The target is a phage head-tail adapter protein from Pseudomonadaceae, possibly a single domain of it.

Target sequence: MNKTILRTLADGIADYHSATGAVLASGVEVIMERDIERFDAGGGMLDRAVTITVRKSLLQPFDRQGAFAMDGKTWHIDGIERDDGHMITLYVVP

The starting binder is a helical minibinder of 64 residues: NKELKILFLLFRFIFYYRYFVRLGRRIYERKKNGEYDEKTREIERERREVRFELARILVKIEQL

Computed backbone of the complex, before any changes:
Amino acid sequence: MNKTILRTLADGIADYHSATGAVLASGVEVIMERDIERFDAGGGMLDRAVTITVRKSLLQPFDRQGAFAMDGKTWHIDGIERDDGHMITLYVVP
Amino acid sequence: NKELKILFLLFRFIFYYRYFVRLGRRIYERKKNGEYDEKTREIERERREVRFELARILVKIEQL
């Protein structure tokens, strides 16, 4: 097995940047999902969000204000949906 | 017992991958029939969790 195992499930390859634009990691495999309903604490009502899921270990150092560059687009981190210590899922905005 | 762990993880991967495909087919069929209701959203959420589990299984195999 190798570092490209996620390739079977991944939607693409992205570069991870700091808030200031410095490349923190390149060539990271990501799972990108659109039209994800974001649940509020009230349990029902949502907007629709875009998420990026990636191996947590590839985002070191982690910049909560960072961004992913993918296919000529930049996706800015807008919060953390889930983090199980292995995979992290981030809400992103253009 | 590394070898047994790998076989167990591969079995789990195959099981969840087949489930992932089935859920995808169900979502497709519901949307084709115009069913964009809460049930369809529930299936989409379940399929998303299965995709995340598949990815986690692969990472675990890689670490062995």

The site spans a largely nonpolar helical stretch of the target (I5, L6, T8, L9), strands that mix charged residues (including E33, E37, R55, R82) with nonpolar ones (including I31, I36, M87), and the loop residues A10, D84 and H86. Every structure and binding effect described here is a computational prediction, not a measurement. All changes are made in the binder, which starts with no reliable placement on the target.

## Mutant 1

Q: How would binding shift if the binder took on R45->T, R51->Y, A55->V and I61->M?

A: It is predicted to weaken, so the starting design stays. The binder's second helix loses two positive charges and gains two beta-branched residues, which generally suit helices poorly. Neither design has a dependable pose, so contacts cannot explain the loss.

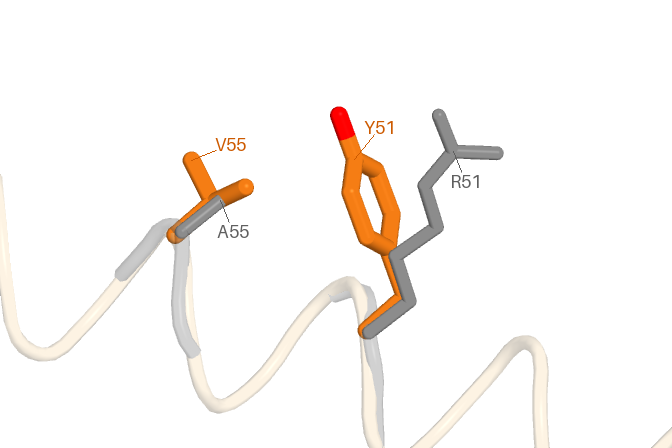
R51->Y and A55->V, with the old binder laid onto the new pose: old side chains are gray, new ones orange, and target residues blue, though none is near enough to appear here. The close-ups each come from a single predicted structure, whose polar contacts are dashed; a bond that most other predictions lack is treated as absent in the text.

## Mutant 2

Q: Would the mutant with R51->N, F52->T, A55->I and V59->Q be preferred over the best design so far?

A: No, the starting design is predicted to bind better. Polar side chains replace an aromatic ring and a valine on the second helix, a charge goes, and position 55 grows. Lost nonpolar surface may matter, but no trustworthy pose supports that inference.

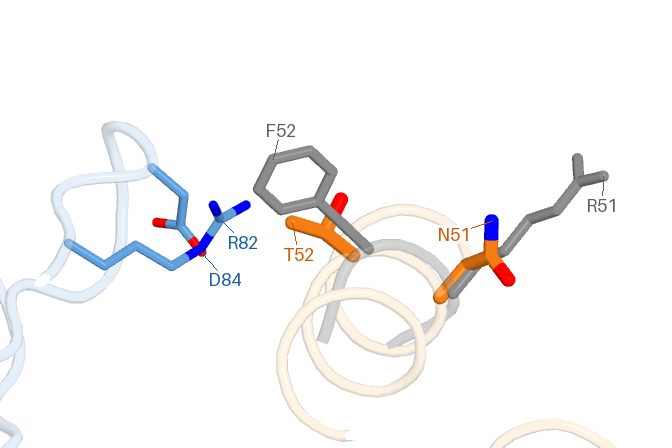
R51->N and F52->T with target R82 and D84, the old binder overlaid on the new pose.

## Mutant 3

Q: Is the effect of R48->M, R51->I, F52->V and L54->F on affinity positive, negative, or null?

A: Negative, as computed. Two arginines become nonpolar, while position 52 loses a ring and position 54 gains one. This greasier helix still finds no clear place on the target.

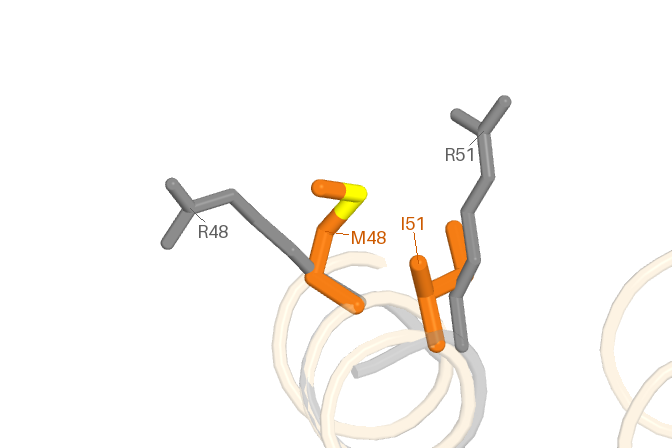
R48->M and R51->I, the old binder overlaid on the new pose, with no target residue in range.

## Mutant 4

Q: Do R41->E, R45->E, E49->K and L54->F weaken or strengthen the binder's grip?

A: They are predicted to weaken it. Three charges reverse on successive turns of the second helix, leaving it less positive, and a leucine becomes aromatic. With the docking uncertain, no particular charge pairing can be blamed.

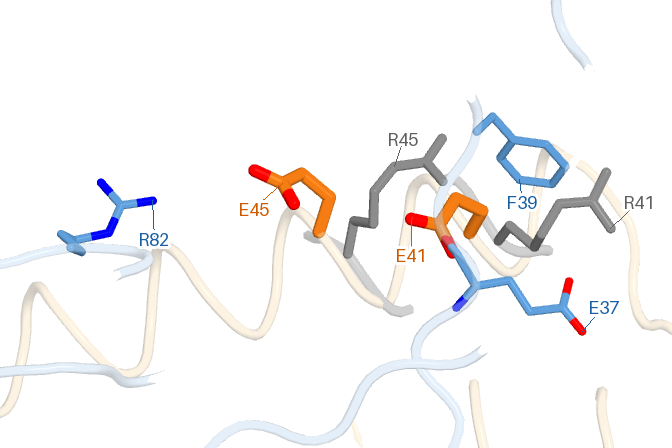
R41->E and R45->E with target E37, F39 and R82.

## Mutant 5

Q: Is the mutant with R41->H, R48->T, L58->S and V59->D a stronger binder than the best design so far?

A: No, it is modelled as weaker. Two long arginines shorten, and two nonpolar residues late in the second helix turn polar. Serine and aspartate may destabilize that helix, though there are no reliable contacts to compare.

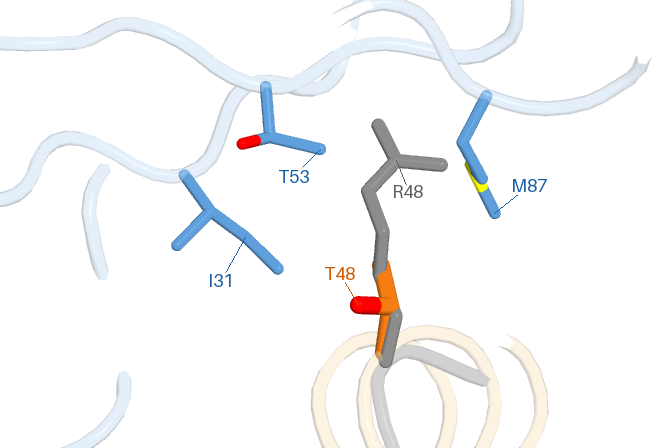
R48->T with target I31, T53 and M87, the old binder overlaid on the new pose.

## Mutant 6

Q: How would binding shift if the binder took on R51->W?

A: It is expected to weaken. A rigid, bulky ring replaces a flexible positive side chain in the second helix. Placement remains unresolved, but this lone change suggests that arginine's charge or shape suits position 51 better.

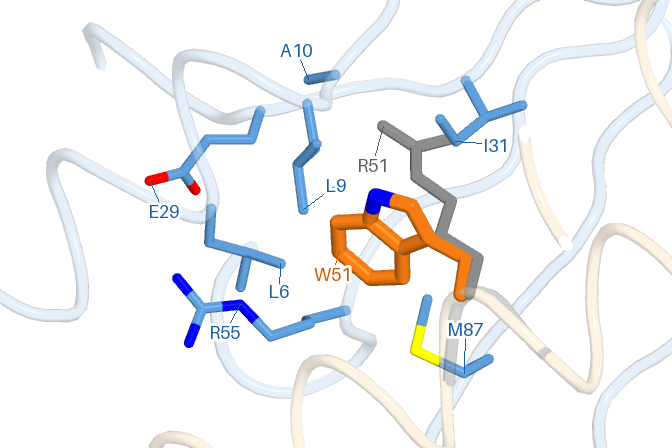
R51->W with target residues including L9, I31 and M87, the old binder overlaid on the new pose.

## Mutant 7

Q: Would the mutant with R41->I, L54->H, A55->L and E62->N be preferred over the best design so far?

A: No, predicted binding favors the starting design. The second helix loses a charge near each end, while position 54 becomes more polar and position 55 bulkier. Their separate effects are unknown, and no firm pose emerges.

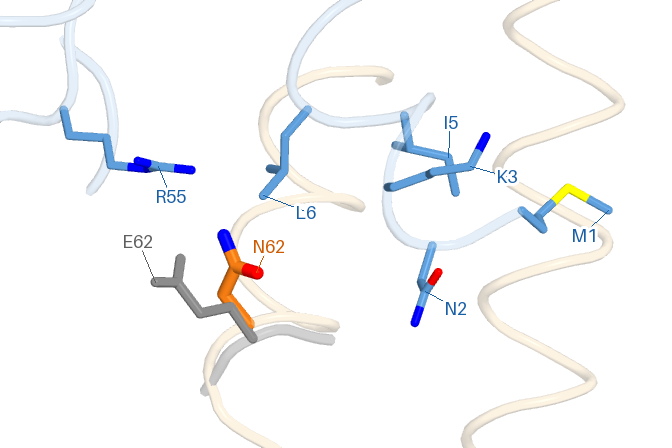
E62->N with target residues including I5, L6 and R55.

## Mutant 8

Q: Is the effect of Q63->D on affinity positive, negative, or null?

A: About null in the prediction, and the change is not kept. It adds a negative charge beside the binder's C-terminus and leaves the docking unsettled.

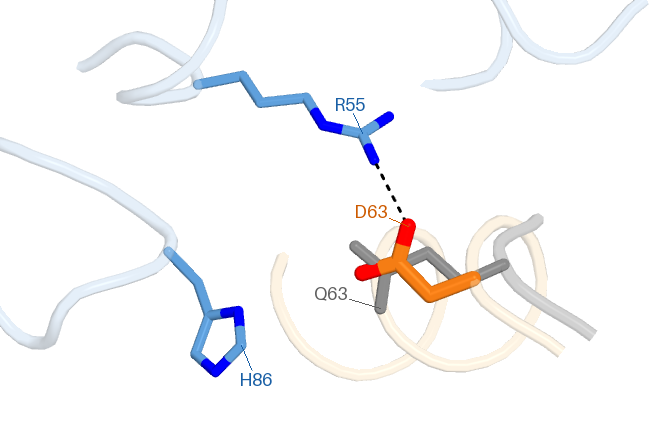
Q63->D with target R55 and H86.

## Mutant 9

Q: Do R45->K, F52->A, L54->T and R56->L weaken or strengthen the binder's grip?

A: They weaken the modelled grip. Position 45 keeps its charge, positions 52 and 54 lose nonpolar bulk, and position 56 trades charge for a sizable nonpolar group. Neither binder is placed well enough to reveal the cause.

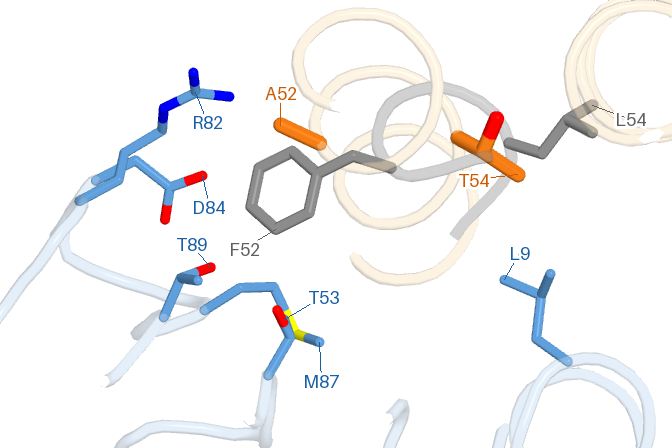
F52->A and L54->T with target residues including L9, R82 and M87.

## Mutant 10

Q: Is the mutant with R48->H, A55->L, L58->K and E62->D a stronger binder than the best design so far?

A: No, it is predicted to be weaker. Positions 48 and 62 shorten, 55 grows, and 58 gains a charge. Every mutant enlarging A55 has fared worse, but always with other changes and without dependable contacts, so crowding there is only a possibility.

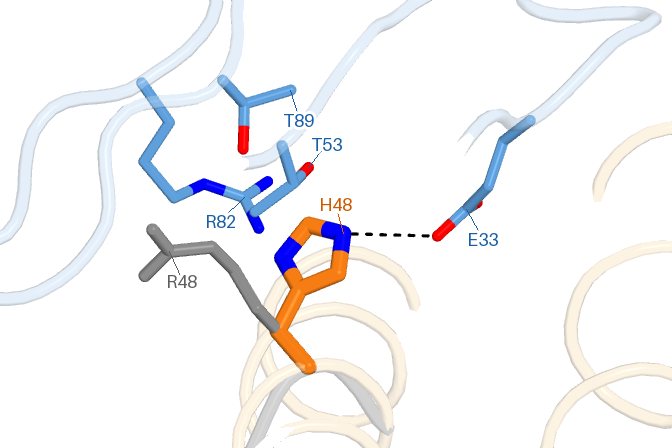
R48->H with target E33, T53, R82 and T89, the old binder overlaid on the new pose.

## Mutant 11

Q: How would binding shift if the binder took on E44->N, R51->I, F52->L and L54->A?

A: It is computed to weaken. The second helix loses two charges and some nonpolar bulk. No settled pose explains this, though it fits the poor showing of every earlier mutant that replaces R51.

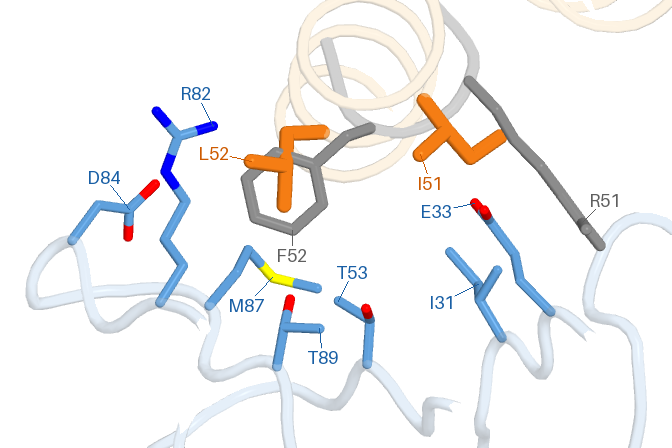
R51->I and F52->L with target residues including I31, E33 and R82.

## Mutant 12

Q: Would the R48->H mutant be preferred over the best design so far?

A: No, neither is predicted to bind better, so arginine stays. The shorter, mostly neutral histidine leaves placement uncertain. Its harmlessness alone suggests that the loss in mutant 10 involves the accompanying changes.

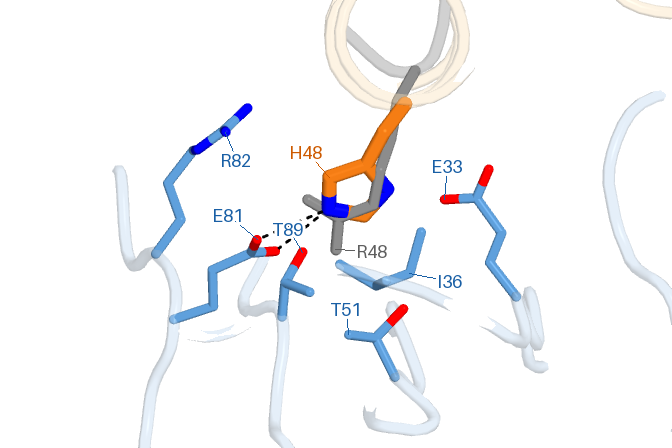
R48->H with target residues including E33, I36 and E81.

## Mutant 13

Q: Is the effect of L54->Y on affinity positive, negative, or null?

A: The predicted effect is negative. A larger, hydroxyl-bearing ring replaces leucine on the second helix. Contacts offer no explanation, but mutants 3 and 4 also fare worse with a ring here, so position 54 may tolerate aromatic bulk poorly.

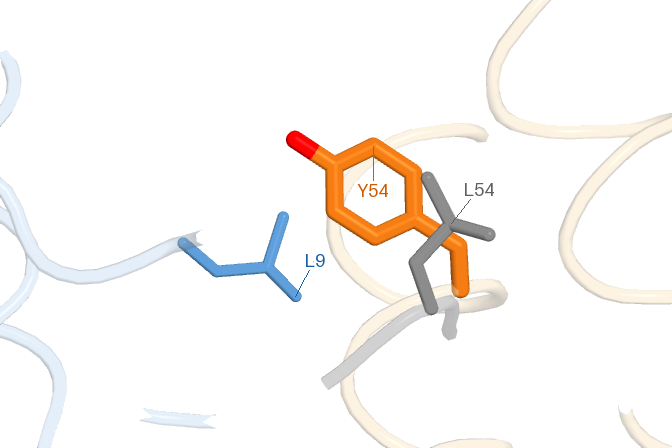
L54->Y with target L9.

## Mutant 14

Q: Does R56->S weaken or strengthen the binder's grip?

A: It greatly strengthens the predicted grip, and this becomes the best design so far. With arginine the binder has no definite placement; with serine it docks, and S56 hydrogen bonds to target D84.

Arginine might seem the natural partner for an aspartate, but target R82 lies close to D84. A plausible reading is that a long positive side chain crowds this spot or repels that arginine, whereas a small hydroxyl lets the second helix settle against the loop. Leucine here brings no such gain in mutant 9, although other changes cloud that comparison.

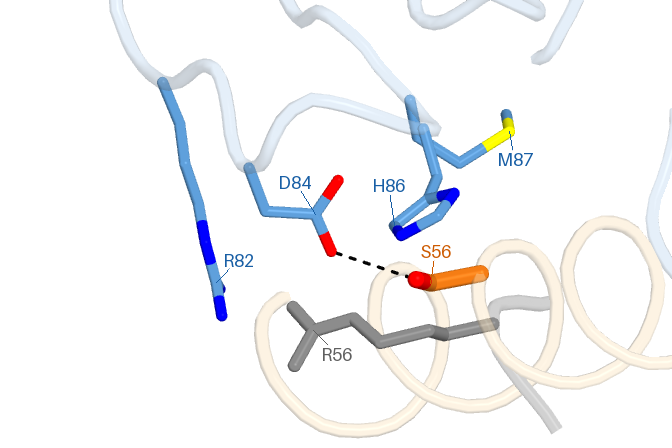
R56->S with target R82, D84, H86 and M87.

## Mutant 15

Q: Is the F52->L mutant a stronger binder than the best design so far?

A: No, it is predicted to be weaker, so F52 stays. From the second helix, phenylalanine rests against target T53, R82, D84, M87 and I88, while leucine reaches only T53 and R82. Binder E53 also loses its salt bridge to target R82, and binder R48 ends up near that same positive residue. The broad ring probably covers this surface better and helps keep neighboring charges aligned.

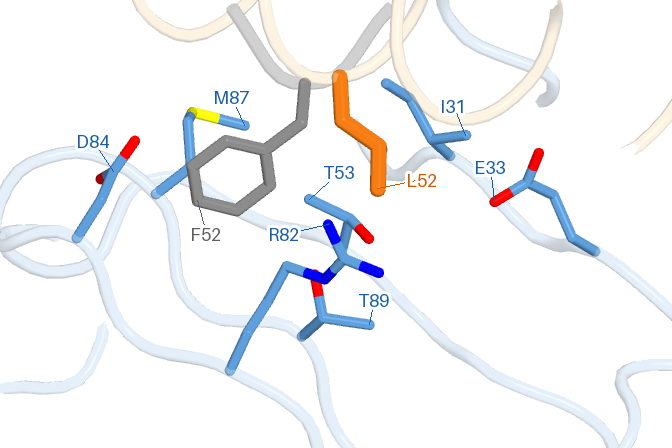
F52->L with target residues including T53, R82, D84 and M87.

## Mutant 16

Q: How would binding shift if the binder took on F20->Y, V50->A, L54->A and K60->Q?

A: It is predicted to strengthen, and all four changes join S56 in the best design so far. On the first helix, F20 has no lasting target contact, whereas Y20 lies against target L9, as binder Y17 now does too. On the second helix, L54 packs against that leucine but A54 only grazes it. Position 50 makes no persistent contact either way, and Q60 leans on target H86 as lysine does. Binder R51 gains a salt bridge to target E33.

Trimming the second helix may let the first reach the target's nonpolar patch, but no single change can take the credit.

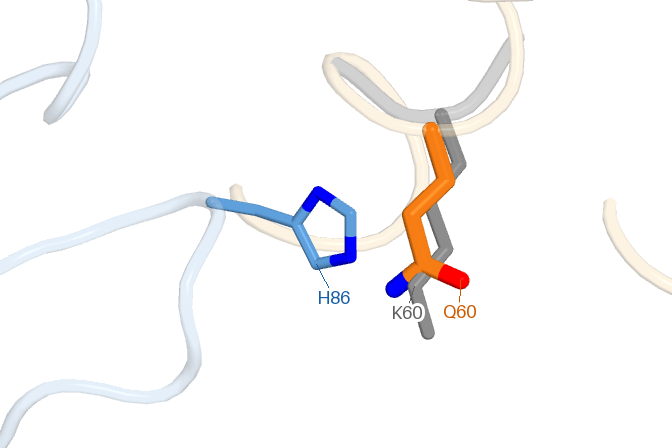
K60->Q with target H86.

## Mutant 17

Q: Would the E62->M mutant be preferred over the best design so far?

A: No, their predicted binding is about equal, and E62 stays. Near the end of the second helix, glutamate forms a salt bridge with target R55; methionine instead nestles against target I5 and R55. Nonpolar packing appears to make up for the lost charge pair.

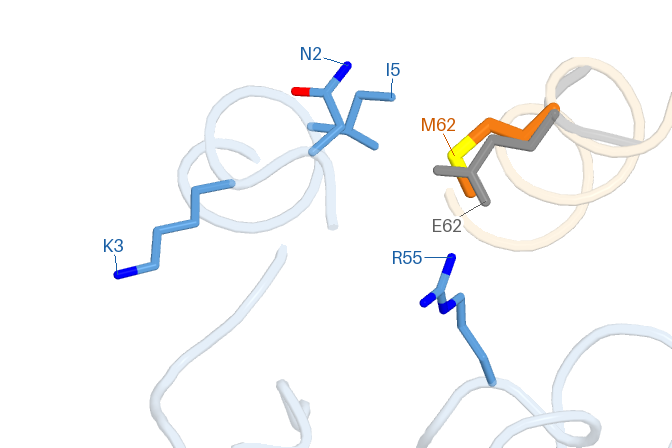
E62->M with target N2, K3, I5 and R55.

## Mutant 18

Q: Is the effect of Y20->F, K32->R, R48->I and L58->A on affinity positive, negative, or null?

A: Roughly null as computed, so none is kept. F20 still meets target L9, suggesting that this contact needs no hydroxyl, and position 32 on the first helix has no stable contact either way. I48 touches target E33 but gives up arginine's salt bridges to E33 and E81 and its packing against I36. A58 retains target I5 but loses L6.

Elsewhere, binder E49 replaces E53 as the partner of target R82, binder A54 closes on target L9, and binder I61 reaches target I5. These gains may offset the losses.

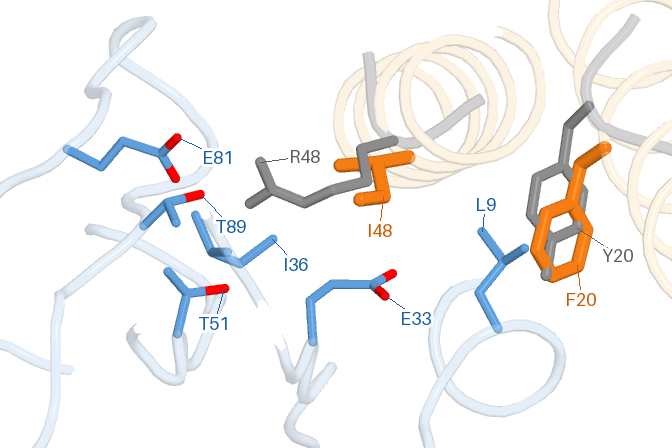
R48->I and Y20->F with target residues including L9, E33, I36 and E81.

## What the target wants

The best design overall is mutant 16, which carries F20->Y, V50->A, L54->A, R56->S and K60->Q. It is predicted to bind far better than the start, with a confidently modelled interface.

Final sequence: NKELKILFLLFRFIFYYRYYVRLGRRIYERKKNGEYDEKTREIERERREARFEAASILVQIEQL

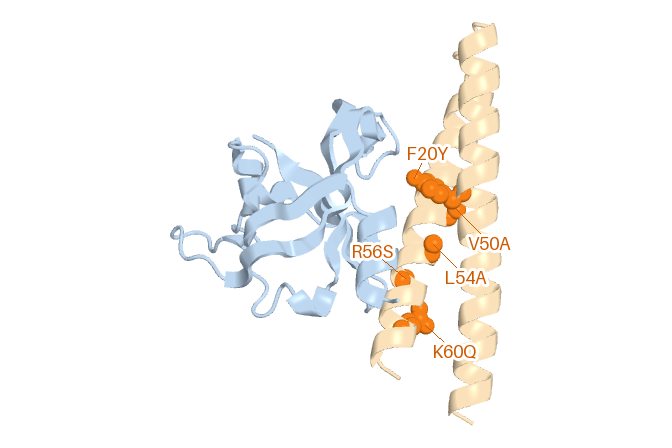
The whole final complex, with the target pale blue, the binder pale orange and side chains that differ from the start as orange spheres.

The predictions most clearly favor a small hydrogen-bonding serine at binder position 56, facing target D84, and a broad aromatic ring at 52, over target T53, R82, D84 and M87. They also favor arginine at 51, which forms salt bridges with target D11 and E33 and hydrogen bonds to the backbone of target L9.

Around this core, the favored design matches charges: binder R41 with target D35 and E37, R45 with target E37, R48 with target E33 and E81, E53 with target R82, and E62 with target R55. Binder F13, Y17, Y20 and L58 cover the target's nonpolar helix, A55 sits against target M87, and V59, Q60 and Q63 meet target H86. Positions 48 and 62 appear more forgiving, since their salt bridges can be traded for other contacts.

The predictions argue against arginine at 56, shrinking the ring at 52, replacing R51, and aromatic bulk at 54, where the best design has only alanine.